Q: The target is a DUF6888 domain-containing protein from Cyanophyceae: MPTAVQAIKAAILCQYLSNYYQPIQLFRFDTNRQEIFIIAGVEEGIEFIVYPDGRWRFSNNDQT

The starting design is a 93-residue minibinder: DHLADIITALADAVMKVGDGVVDRLKNAPLSPQNRRRVDFLEQRHNASKRIFERFKRKFEAATDPDEREYIRGIMADVLTILTEVLLQLLPIA

Predicted complex (target, then binder):
């Protein structure tokens, strides 16, 4: 189960994506990691990870 | 990894059927509303295919069992998306 702050942050990020006309391609909660993973954009170039405390980061292939 | 092989085989089949249905619908006479629906579903189909292929390659490269389990979960969810997109295309066809 996602935390309340985690779910709210994910919803805010999805609202931002909608405001900028970016389709959400994948929205997935992983129970082992307790993380929400979001892929968005027509070319799938936007990726977020949302942590249980509501912090988030971009997680693209360029995140190294 | 028998489960990942099964997921991949199913995704390949769904992608092939989906490619054919999209191609047929792109050439069909459709209402403007159905044209917009097909365009949206085509975008979703192609994006989901690219995501699946990307994570399949990541799965093949990964050696850590926990990482492989995470990627396998993504692949399974993308297969579900591919299947649901196909199921939305079929009634239009």
């Amino acid at each position: 189960m996602p935390t309340a702050v985690q779910a709210i942050k994910a919803a805010i990020l999805c609202q931002y994506l909608s405001n900028y006309y970016q389709p959400i391609q994948l929205f997935r909660f992983d129970t082992n990691r307790q993380e929400i993973f979001i892929i968005a954009g027509v070319e799938e170039g936007i990726e977020f990870i949302v942590y249980p405390d509501g912090r988030w980061r971009f997680s693209n292939n360029d995140q190294t | 990894d028998h489960l990942a092989d099964i997921i991949t085989a199913l995704a390949d089949a769904v992608m092939k059927v989906g490619d054919g249905v999209v191609d047929r619908l792109k050439n069909a006479p459709l209402s403007p509303q159905n044209r917009r629906r097909v365009d949206f579903l085509e975008q979703r189909h192609n994006a989901s295919k690219r995501i699946f292929e990307r994570f399949k390659r990541k799965f093949e490269a990964a050696t850590d069992p926990d990482e492989r389990e995470y990627i396998r979960g993504i692949m399974a969810d993308v297969l579900t998306i591919l299947t649901e997109v196909l199921l939305q295309l079929l009634p239009i066809a």

How does it sit?

A: Its second and third helices lie against the target's strands and neighboring loops. Binder Ile51, Phe55, Ile74 and Ile81 meet a hydrophobic patch formed by target Leu26, Phe37 and Ile39, with salt bridges and hydrogen bonds around it. All structures and binding effects here are computed, not measured.

Q: Binder Ala47, in helix 2, rests against target Gln25 and Glu44. Does p.Ala47Leu raise, lower or preserve predicted binding?

A: It lowers it sharply, and no reliable pose emerges. Leucine probably needs more room than this spot offers.

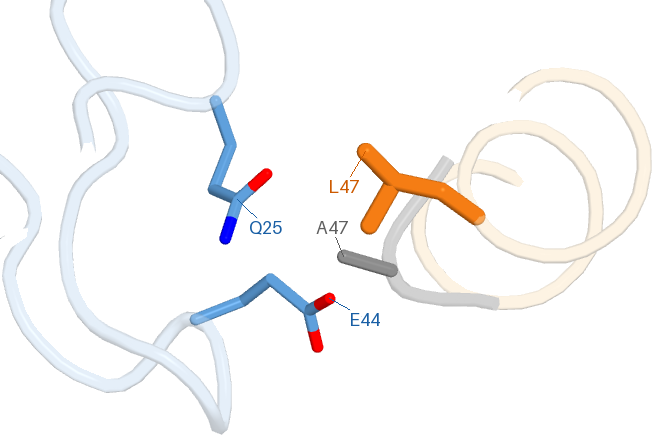
The p.Ala47Leu site near target Gln25 and Glu44, with the old side chain gray, the new one orange and target residues blue. Here and below, any dashes link polar atoms that lie close in one sampled model; only those that persist from model to model count as bonds in the text.

Q: Binder Arg44 hydrogen-bonds to target Gln25, Ala47 lies close by, and Ile81 touches target Leu26. Suppose p.Arg44Gln+p.Ala47Tyr+p.Ile81Lys were present. Would predicted binding be poorer?

A: Yes, far poorer, with the placement uncertain. Crowding at 47, a shorter side chain at 44 or a charge beside target Leu26 could each contribute.

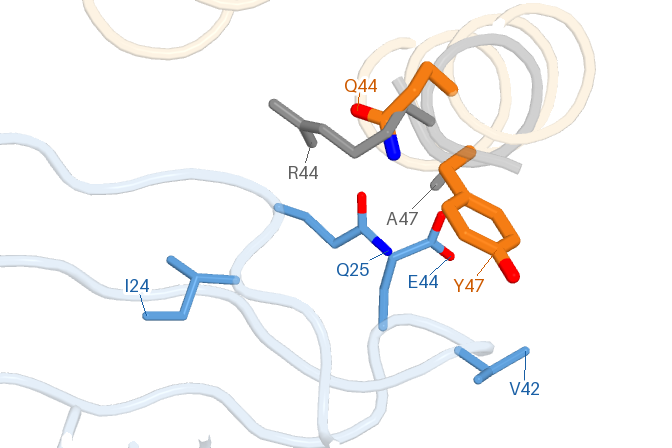
Replacements p.Arg44Gln and p.Ala47Tyr near target Ile24, Gln25, Val42 and Glu44.

Q: Binder Tyr70, in helix 3, lies against target Asp30 and Arg33. Would p.Tyr70Met bind weaker or stronger than the incumbent, the best design so far?

A: Much weaker, by prediction, and without a dependable pose. Flexible methionine may be a poor substitute for a flat ring with a polar tip among these charged residues.

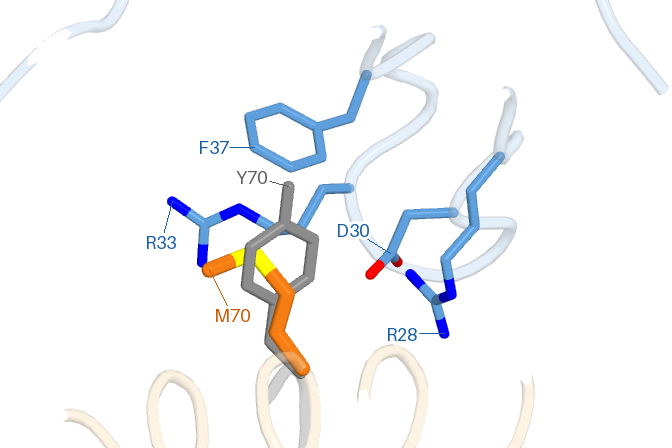
The p.Tyr70Met site with target Arg28, Asp30, Arg33 and Phe37.

Q: Binder Arg50 bonds to target Glu44 and the Val42 backbone, Arg54 pairs with target Glu47, and the Gly73 backbone bonds to target Arg28. Claim: p.Arg50Gly+p.Arg54Phe+p.Gly73Ala binds better. Agree or disagree?

A: Disagree; predicted binding is far worse and the docking is unclear. Removing the positive charges facing those glutamates is a plausible cause, though the replacements cannot be separated.

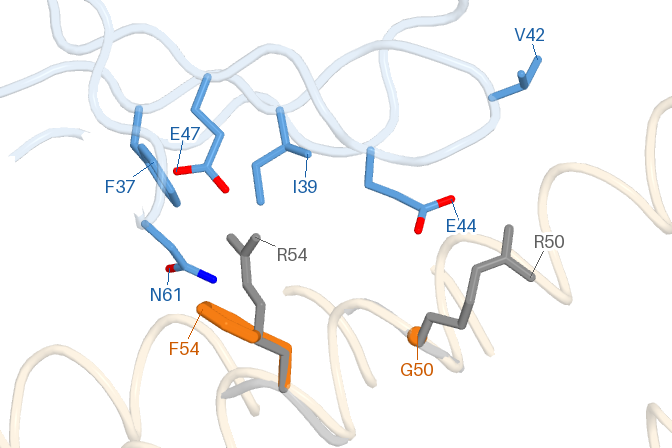
Replacements p.Arg50Gly and p.Arg54Phe, laid onto the incumbent's pose near target Val42, Glu44 and Glu47.

Q: Binder Ile74, in helix 3, contacts target Phe37. Claim: p.Ile74Tyr and the incumbent bind about equally. True or false?

A: False; the candidate is predicted to bind far worse and finds no convincing position. A large ring with a hydroxyl probably fits badly where compact isoleucine sat.

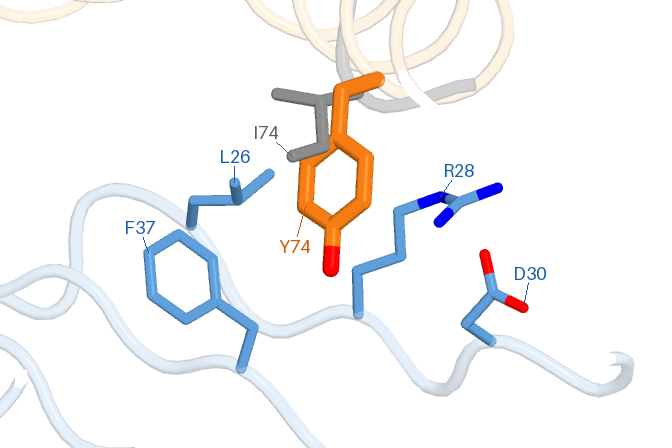
The p.Ile74Tyr site with target Leu26, Arg28, Asp30 and Phe37.

Q: Binder Leu10, in helix 1, has no consistent contact with the target. Does p.Leu10Gln raise, lower or preserve predicted binding?

A: It raises it, and this candidate becomes the incumbent. Gln10 makes no lasting contact either, so the interface does not explain the gain. An indirect effect on the binder's helices is possible.

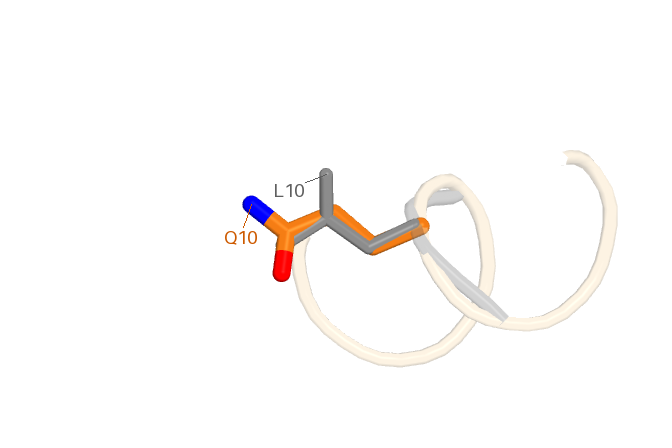
The p.Leu10Gln site, with no target residue near enough to draw.

Q: Binder Arg54 pairs with target Glu47, Ile74 now touches target Arg28 and Phe37, and Asp77 forms a salt bridge with that arginine. Would p.Arg54Gln+p.Ile74Lys+p.Asp77Glu make a poorer binder?

A: Yes, a much poorer one in the prediction, with no settled pose. Lys74 would put a positive charge near target Arg28, while Gln54 gives up a salt bridge. Glu77 keeps its charge but lengthens the reach. Any of these might matter.

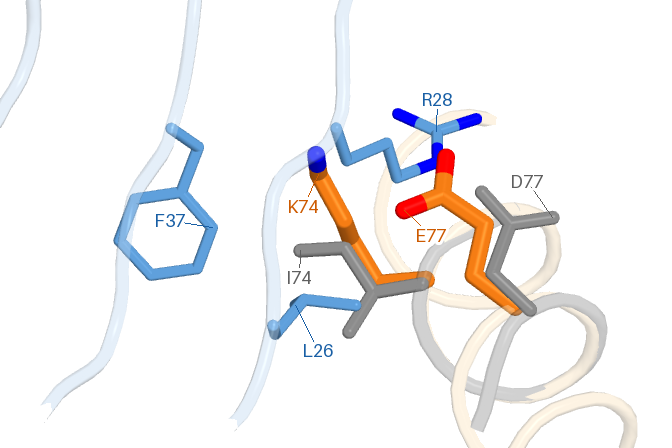
Replacements p.Ile74Lys and p.Asp77Glu, laid onto the incumbent's pose near target Leu26, Arg28 and Phe37.

Q: Binder Gln43, in helix 2, grazes target Pro23, Gln25, Gly41 and Val42. Ala47 meets target Gln25 and Glu44, and Arg54 target Glu47. Would p.Gln43Ile+p.Ala47Tyr+p.Arg54Lys bind weaker or stronger?

A: Far weaker, most likely; its predicted placement is unreliable. Lysine preserves the charge at 54, so bulk at 47 is a natural suspect, though not isolated here.

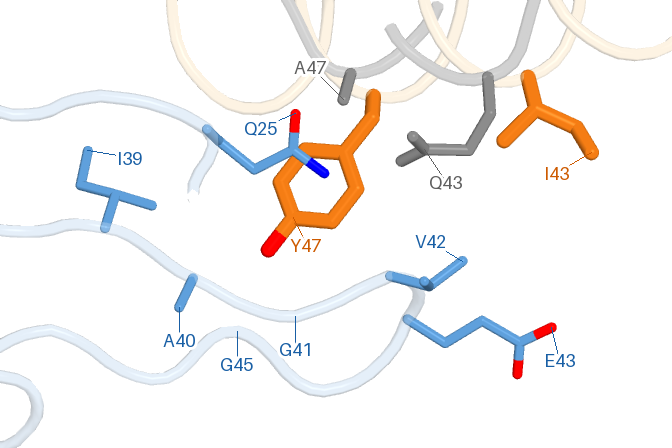
Replacements p.Gln43Ile and p.Ala47Tyr near target Gln25, Ile39 and Val42.

Q: Binder Arg44 and Ala47 both meet target Gln25, and Glu69 now hydrogen-bonds to target Asn32. Claim: p.Arg44Asp+p.Ala47Asp+p.Glu69Asp binds better. Agree or disagree?

A: Disagree; it is expected to bind far worse, and its pose is unresolved. Asp47 may repel target Glu44, and the shorter side chains at 44 and 69 may miss their partners.

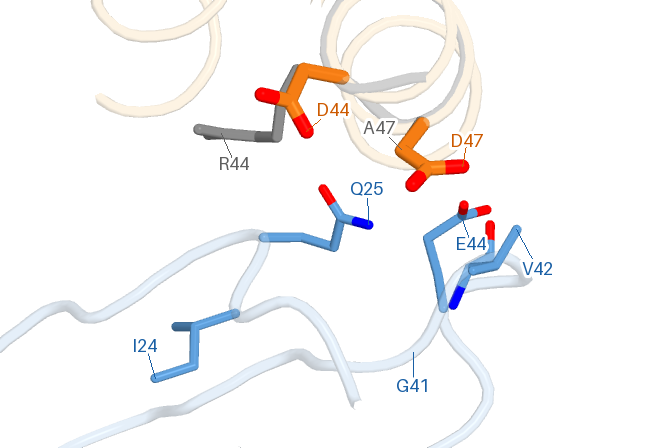
Replacements p.Arg44Asp and p.Ala47Asp, laid onto the incumbent's pose near target Ile24, Gln25 and Glu44.

Q: Binder Arg44 bonds to target Gln25, Phe55 contacts target Phe37 and Ile39, and Glu67 pairs with target Arg33. Claim: p.Arg44Ile+p.Phe55Met+p.Glu67Met binds about as well as the incumbent. True or false?

A: False; predicted binding falls steeply and no clear arrangement appears. Hydrogen bonding, an aromatic contact and a salt bridge are given up together, so the cause may be shared.

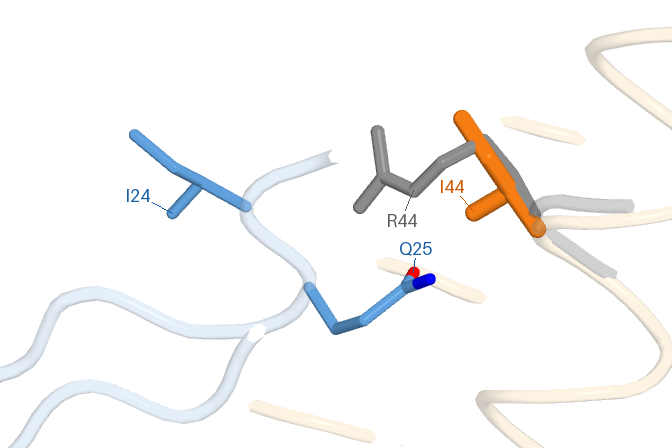
Replacement p.Arg44Ile, laid onto the incumbent's pose near target Ile24 and Gln25.

Q: Binder Gln43 only brushes the target around Pro23 and Val42. Does p.Gln43Trp raise, lower or preserve predicted binding?

A: It lowers it greatly. Trp43 settles against target Pro23 and Gln25, and binder Arg54 gains a hydrogen bond to the target Glu44 backbone. However, binder Ala47 loses target Gln25, and Arg50 loses its bond to the target Val42 backbone. The large ring seems to shift helix 2 at the expense of existing contacts.

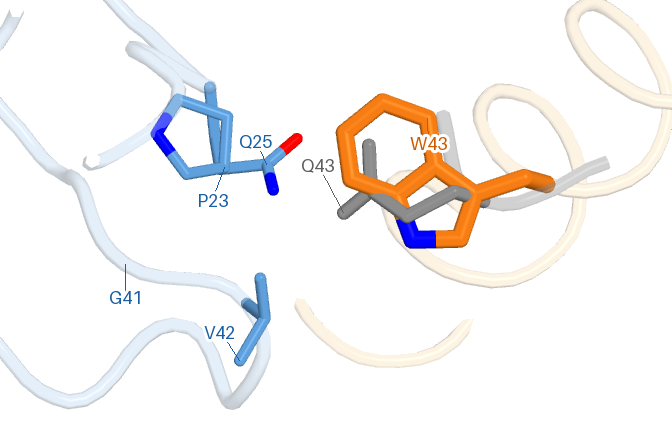
The p.Gln43Trp site with target Pro23, Gln25, Gly41 and Val42.

Q: Binder Arg44 bonds to target Gln25, Glu69 bonds to target Asn32, and Tyr70 lies against target Asp30 and Arg33. Would p.Arg44Glu+p.Glu69Lys+p.Tyr70Met make a poorer binder?

A: Yes, predicted to be far poorer, with no trustworthy pose. Met70 was already costly alone, so this says little about the charge reversals.

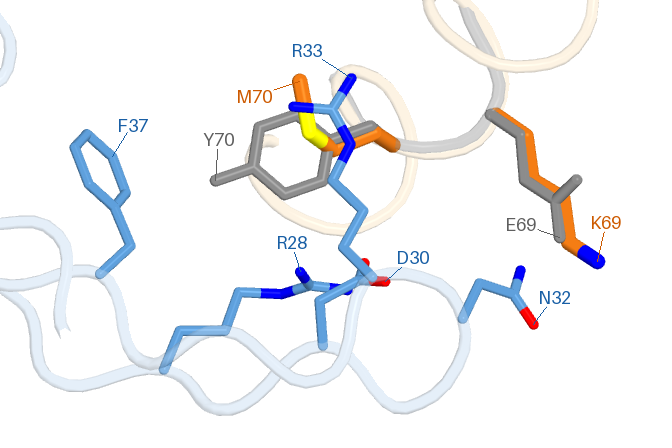
Replacements p.Glu69Lys and p.Tyr70Met, laid onto the incumbent's pose near target Asp30, Asn32 and Arg33.

Q: Binder Gln43 skims the surface near target Val42, Arg44 bonds to target Gln25, and Ile71 in helix 3 has no persistent target contact. Would p.Gln43Asn+p.Arg44Lys+p.Ile71Ala bind weaker or stronger?

A: Stronger, according to the prediction, so these replacements join Gln10 in the incumbent. Asn43 hydrogen-bonds to target Gln25 and the Val42 backbone, and nestles against that valine. Lys44 bonds to the target Ile24 backbone, while Ala71 stays clear. Binder Ile51 loses target Gln25, and Phe55 loses target Ile39. The shorter amide at 43 may be better placed for hydrogen bonding, but no single replacement can take the credit.

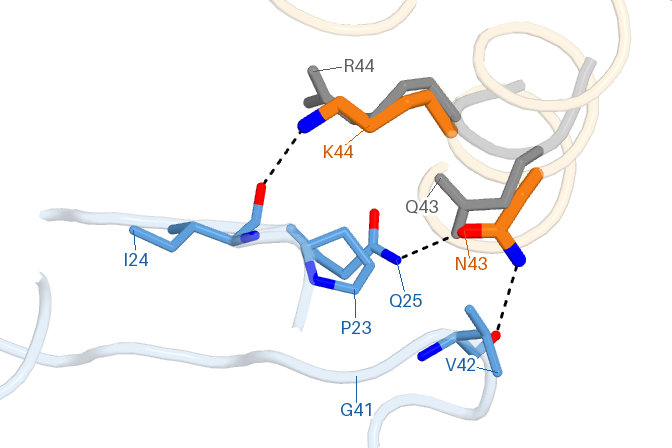
Replacements p.Gln43Asn and p.Arg44Lys near target Ile24, Gln25 and Val42.

Q: Binder Asn43 now bonds to target Gln25 and Val42, Ala47 touches target Gln25 and Glu44, and the Gly73 backbone bonds to target Arg28. Claim: p.Asn43Arg+p.Ala47Val+p.Gly73Ser binds better. Agree or disagree?

A: Disagree; modelled binding is far worse. Val47 keeps alanine's partners, Ser73 bonds to target Arg28, and binder Lys44 gains a bond to target Gln25, but Arg43 holds no stable contact. Losing the asparagine's bonds may contribute, as may valine's extra bulk.

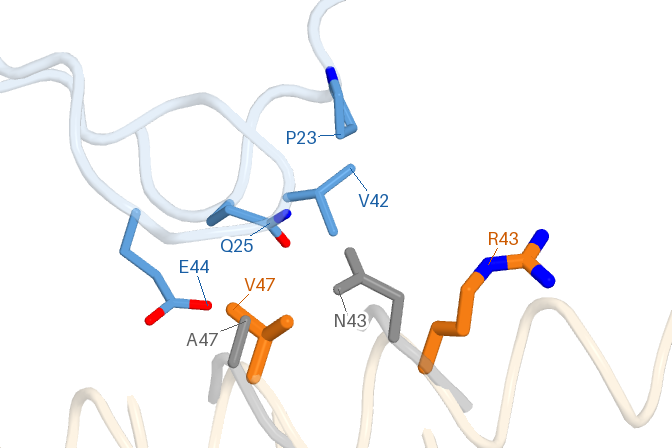
Replacements p.Asn43Arg and p.Ala47Val near target Pro23, Gln25, Val42 and Glu44.

Q: Binder Ala47 meets target Gln25 and Glu44, Arg54 pairs with target Glu47, and Phe55 touches target Phe37. Claim: p.Ala47Lys+p.Arg54Leu+p.Phe55Leu binds about as well as the incumbent. True or false?

A: False; it is predicted to bind much worse, in no definite position. Lysine might complement target Glu44 but probably lacks room, and the leucines sacrifice a salt bridge and an aromatic contact.

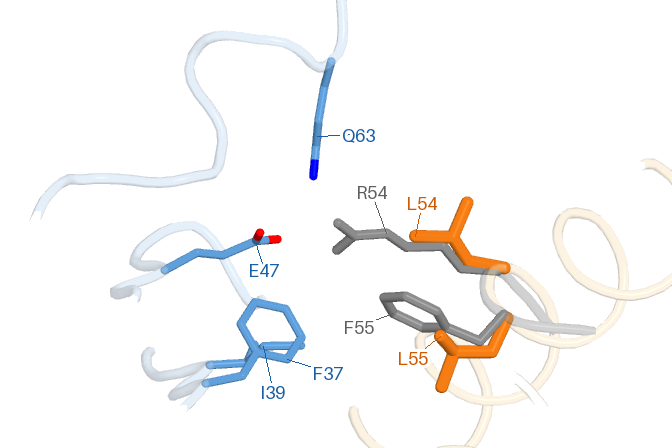
Replacements p.Arg54Leu and p.Phe55Leu, laid onto the incumbent's pose near target Phe37, Ile39 and Glu47.

Q: Binder Arg50 bonds to target Val42 and Glu44, Glu67 pairs with target Arg33, and Ile74 contacts target Arg28 and Phe37. Does p.Arg50Trp+p.Glu67Gln+p.Ile74Leu raise, lower or preserve predicted binding?

A: It lowers it markedly and leaves the pose in doubt. Both helices lose a charge pairing, which may be the cause, though leucine's different shape could also matter.

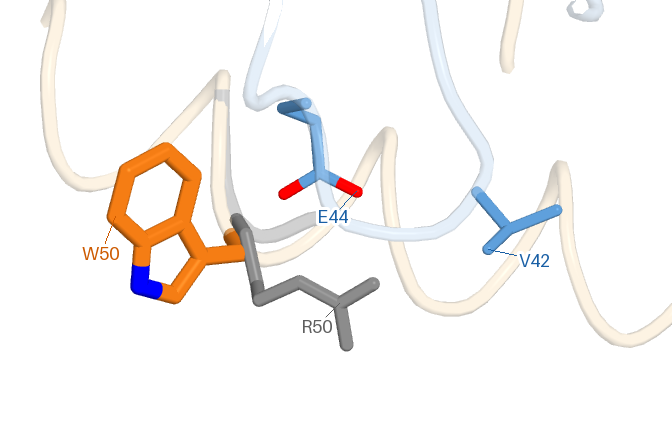
Replacement p.Arg50Trp, laid onto the incumbent's pose near target Val42 and Glu44.

Q: Binder Ala47 still rests against target Gln25 and Glu44. Suppose p.Ala47Tyr were added alone. Would predicted binding be poorer?

A: Yes, far poorer. Tyr47 touches target Gln25, Ile39 and Val42 and hydrogen-bonds to the Gly45 backbone. Yet binder Arg50 loses its bonds to target Val42 and Glu44, and Ile51 also loses that glutamate. The ring appears to displace contacts worth more than those it adds.

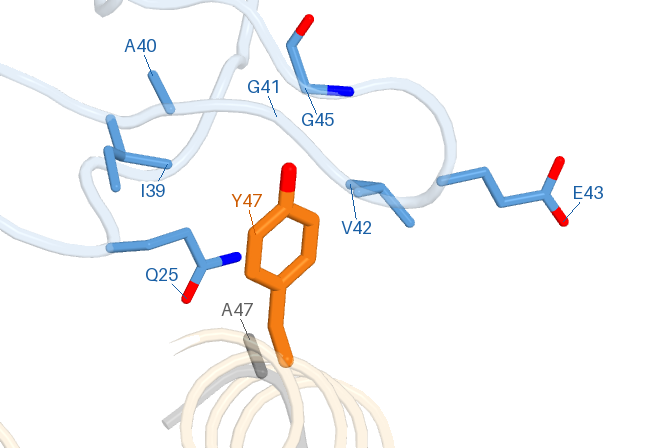
The p.Ala47Tyr site with target Gln25, Ile39, Val42 and Gly45.

Q: Which design is best overall?

A: The one carrying p.Leu10Gln+p.Gln43Asn+p.Arg44Lys+p.Ile71Ala. It is predicted to bind far better than the start, with a confidently modelled interface.

Its sequence is: DHLADIITAQADAVMKVGDGVVDRLKNAPLSPQNRRRVDFLENKHNASKRIFERFKRKFEAATDPDEREYARGIMADVLTILTEVLLQLLPIA

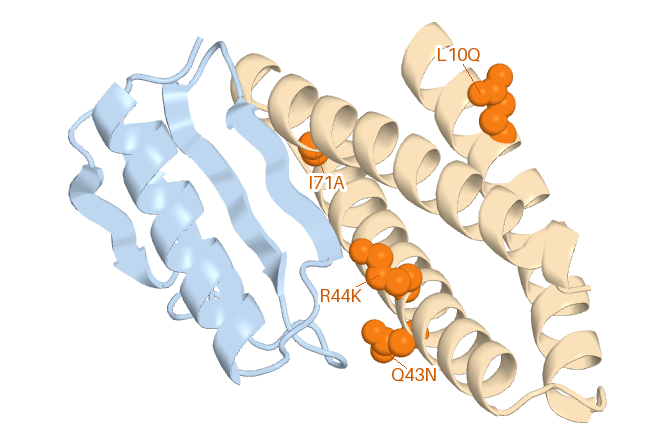
The final complex, with the target pale blue, the binder pale orange and the side chains of p.Leu10Gln+p.Gln43Asn+p.Arg44Lys+p.Ile71Ala as orange spheres.

Q: What does this target want from a binder?

A: The predictions favor a hydrophobic center, with binder Ile51, Phe55, Ile74 and Ile81 covering target Leu26, Phe37 and Ile39. Around it they favor matched charges: binder Arg50 and Arg54 opposite target Glu44 and Glu47, and binder Glu67 and Asp77 opposite target Arg33 and Arg28. Binder Glu69 and the Gly73 backbone add hydrogen bonds. Evidence for most of these comes from the modelled contacts and combined replacements.

Single replacements argue more directly for keeping the binder's small Ala47, aromatic Tyr70 and compact Ile74, and for Gln10 away from the interface. Near target Ile24, Gln25 and Val42, the favored design offers a short amide at 43 and lysine at 44, introduced together with Ala71. The predictions disfavor stripping the charge pairs and adding bulk at 43, 47 or 74, even where a larger side chain makes new contacts.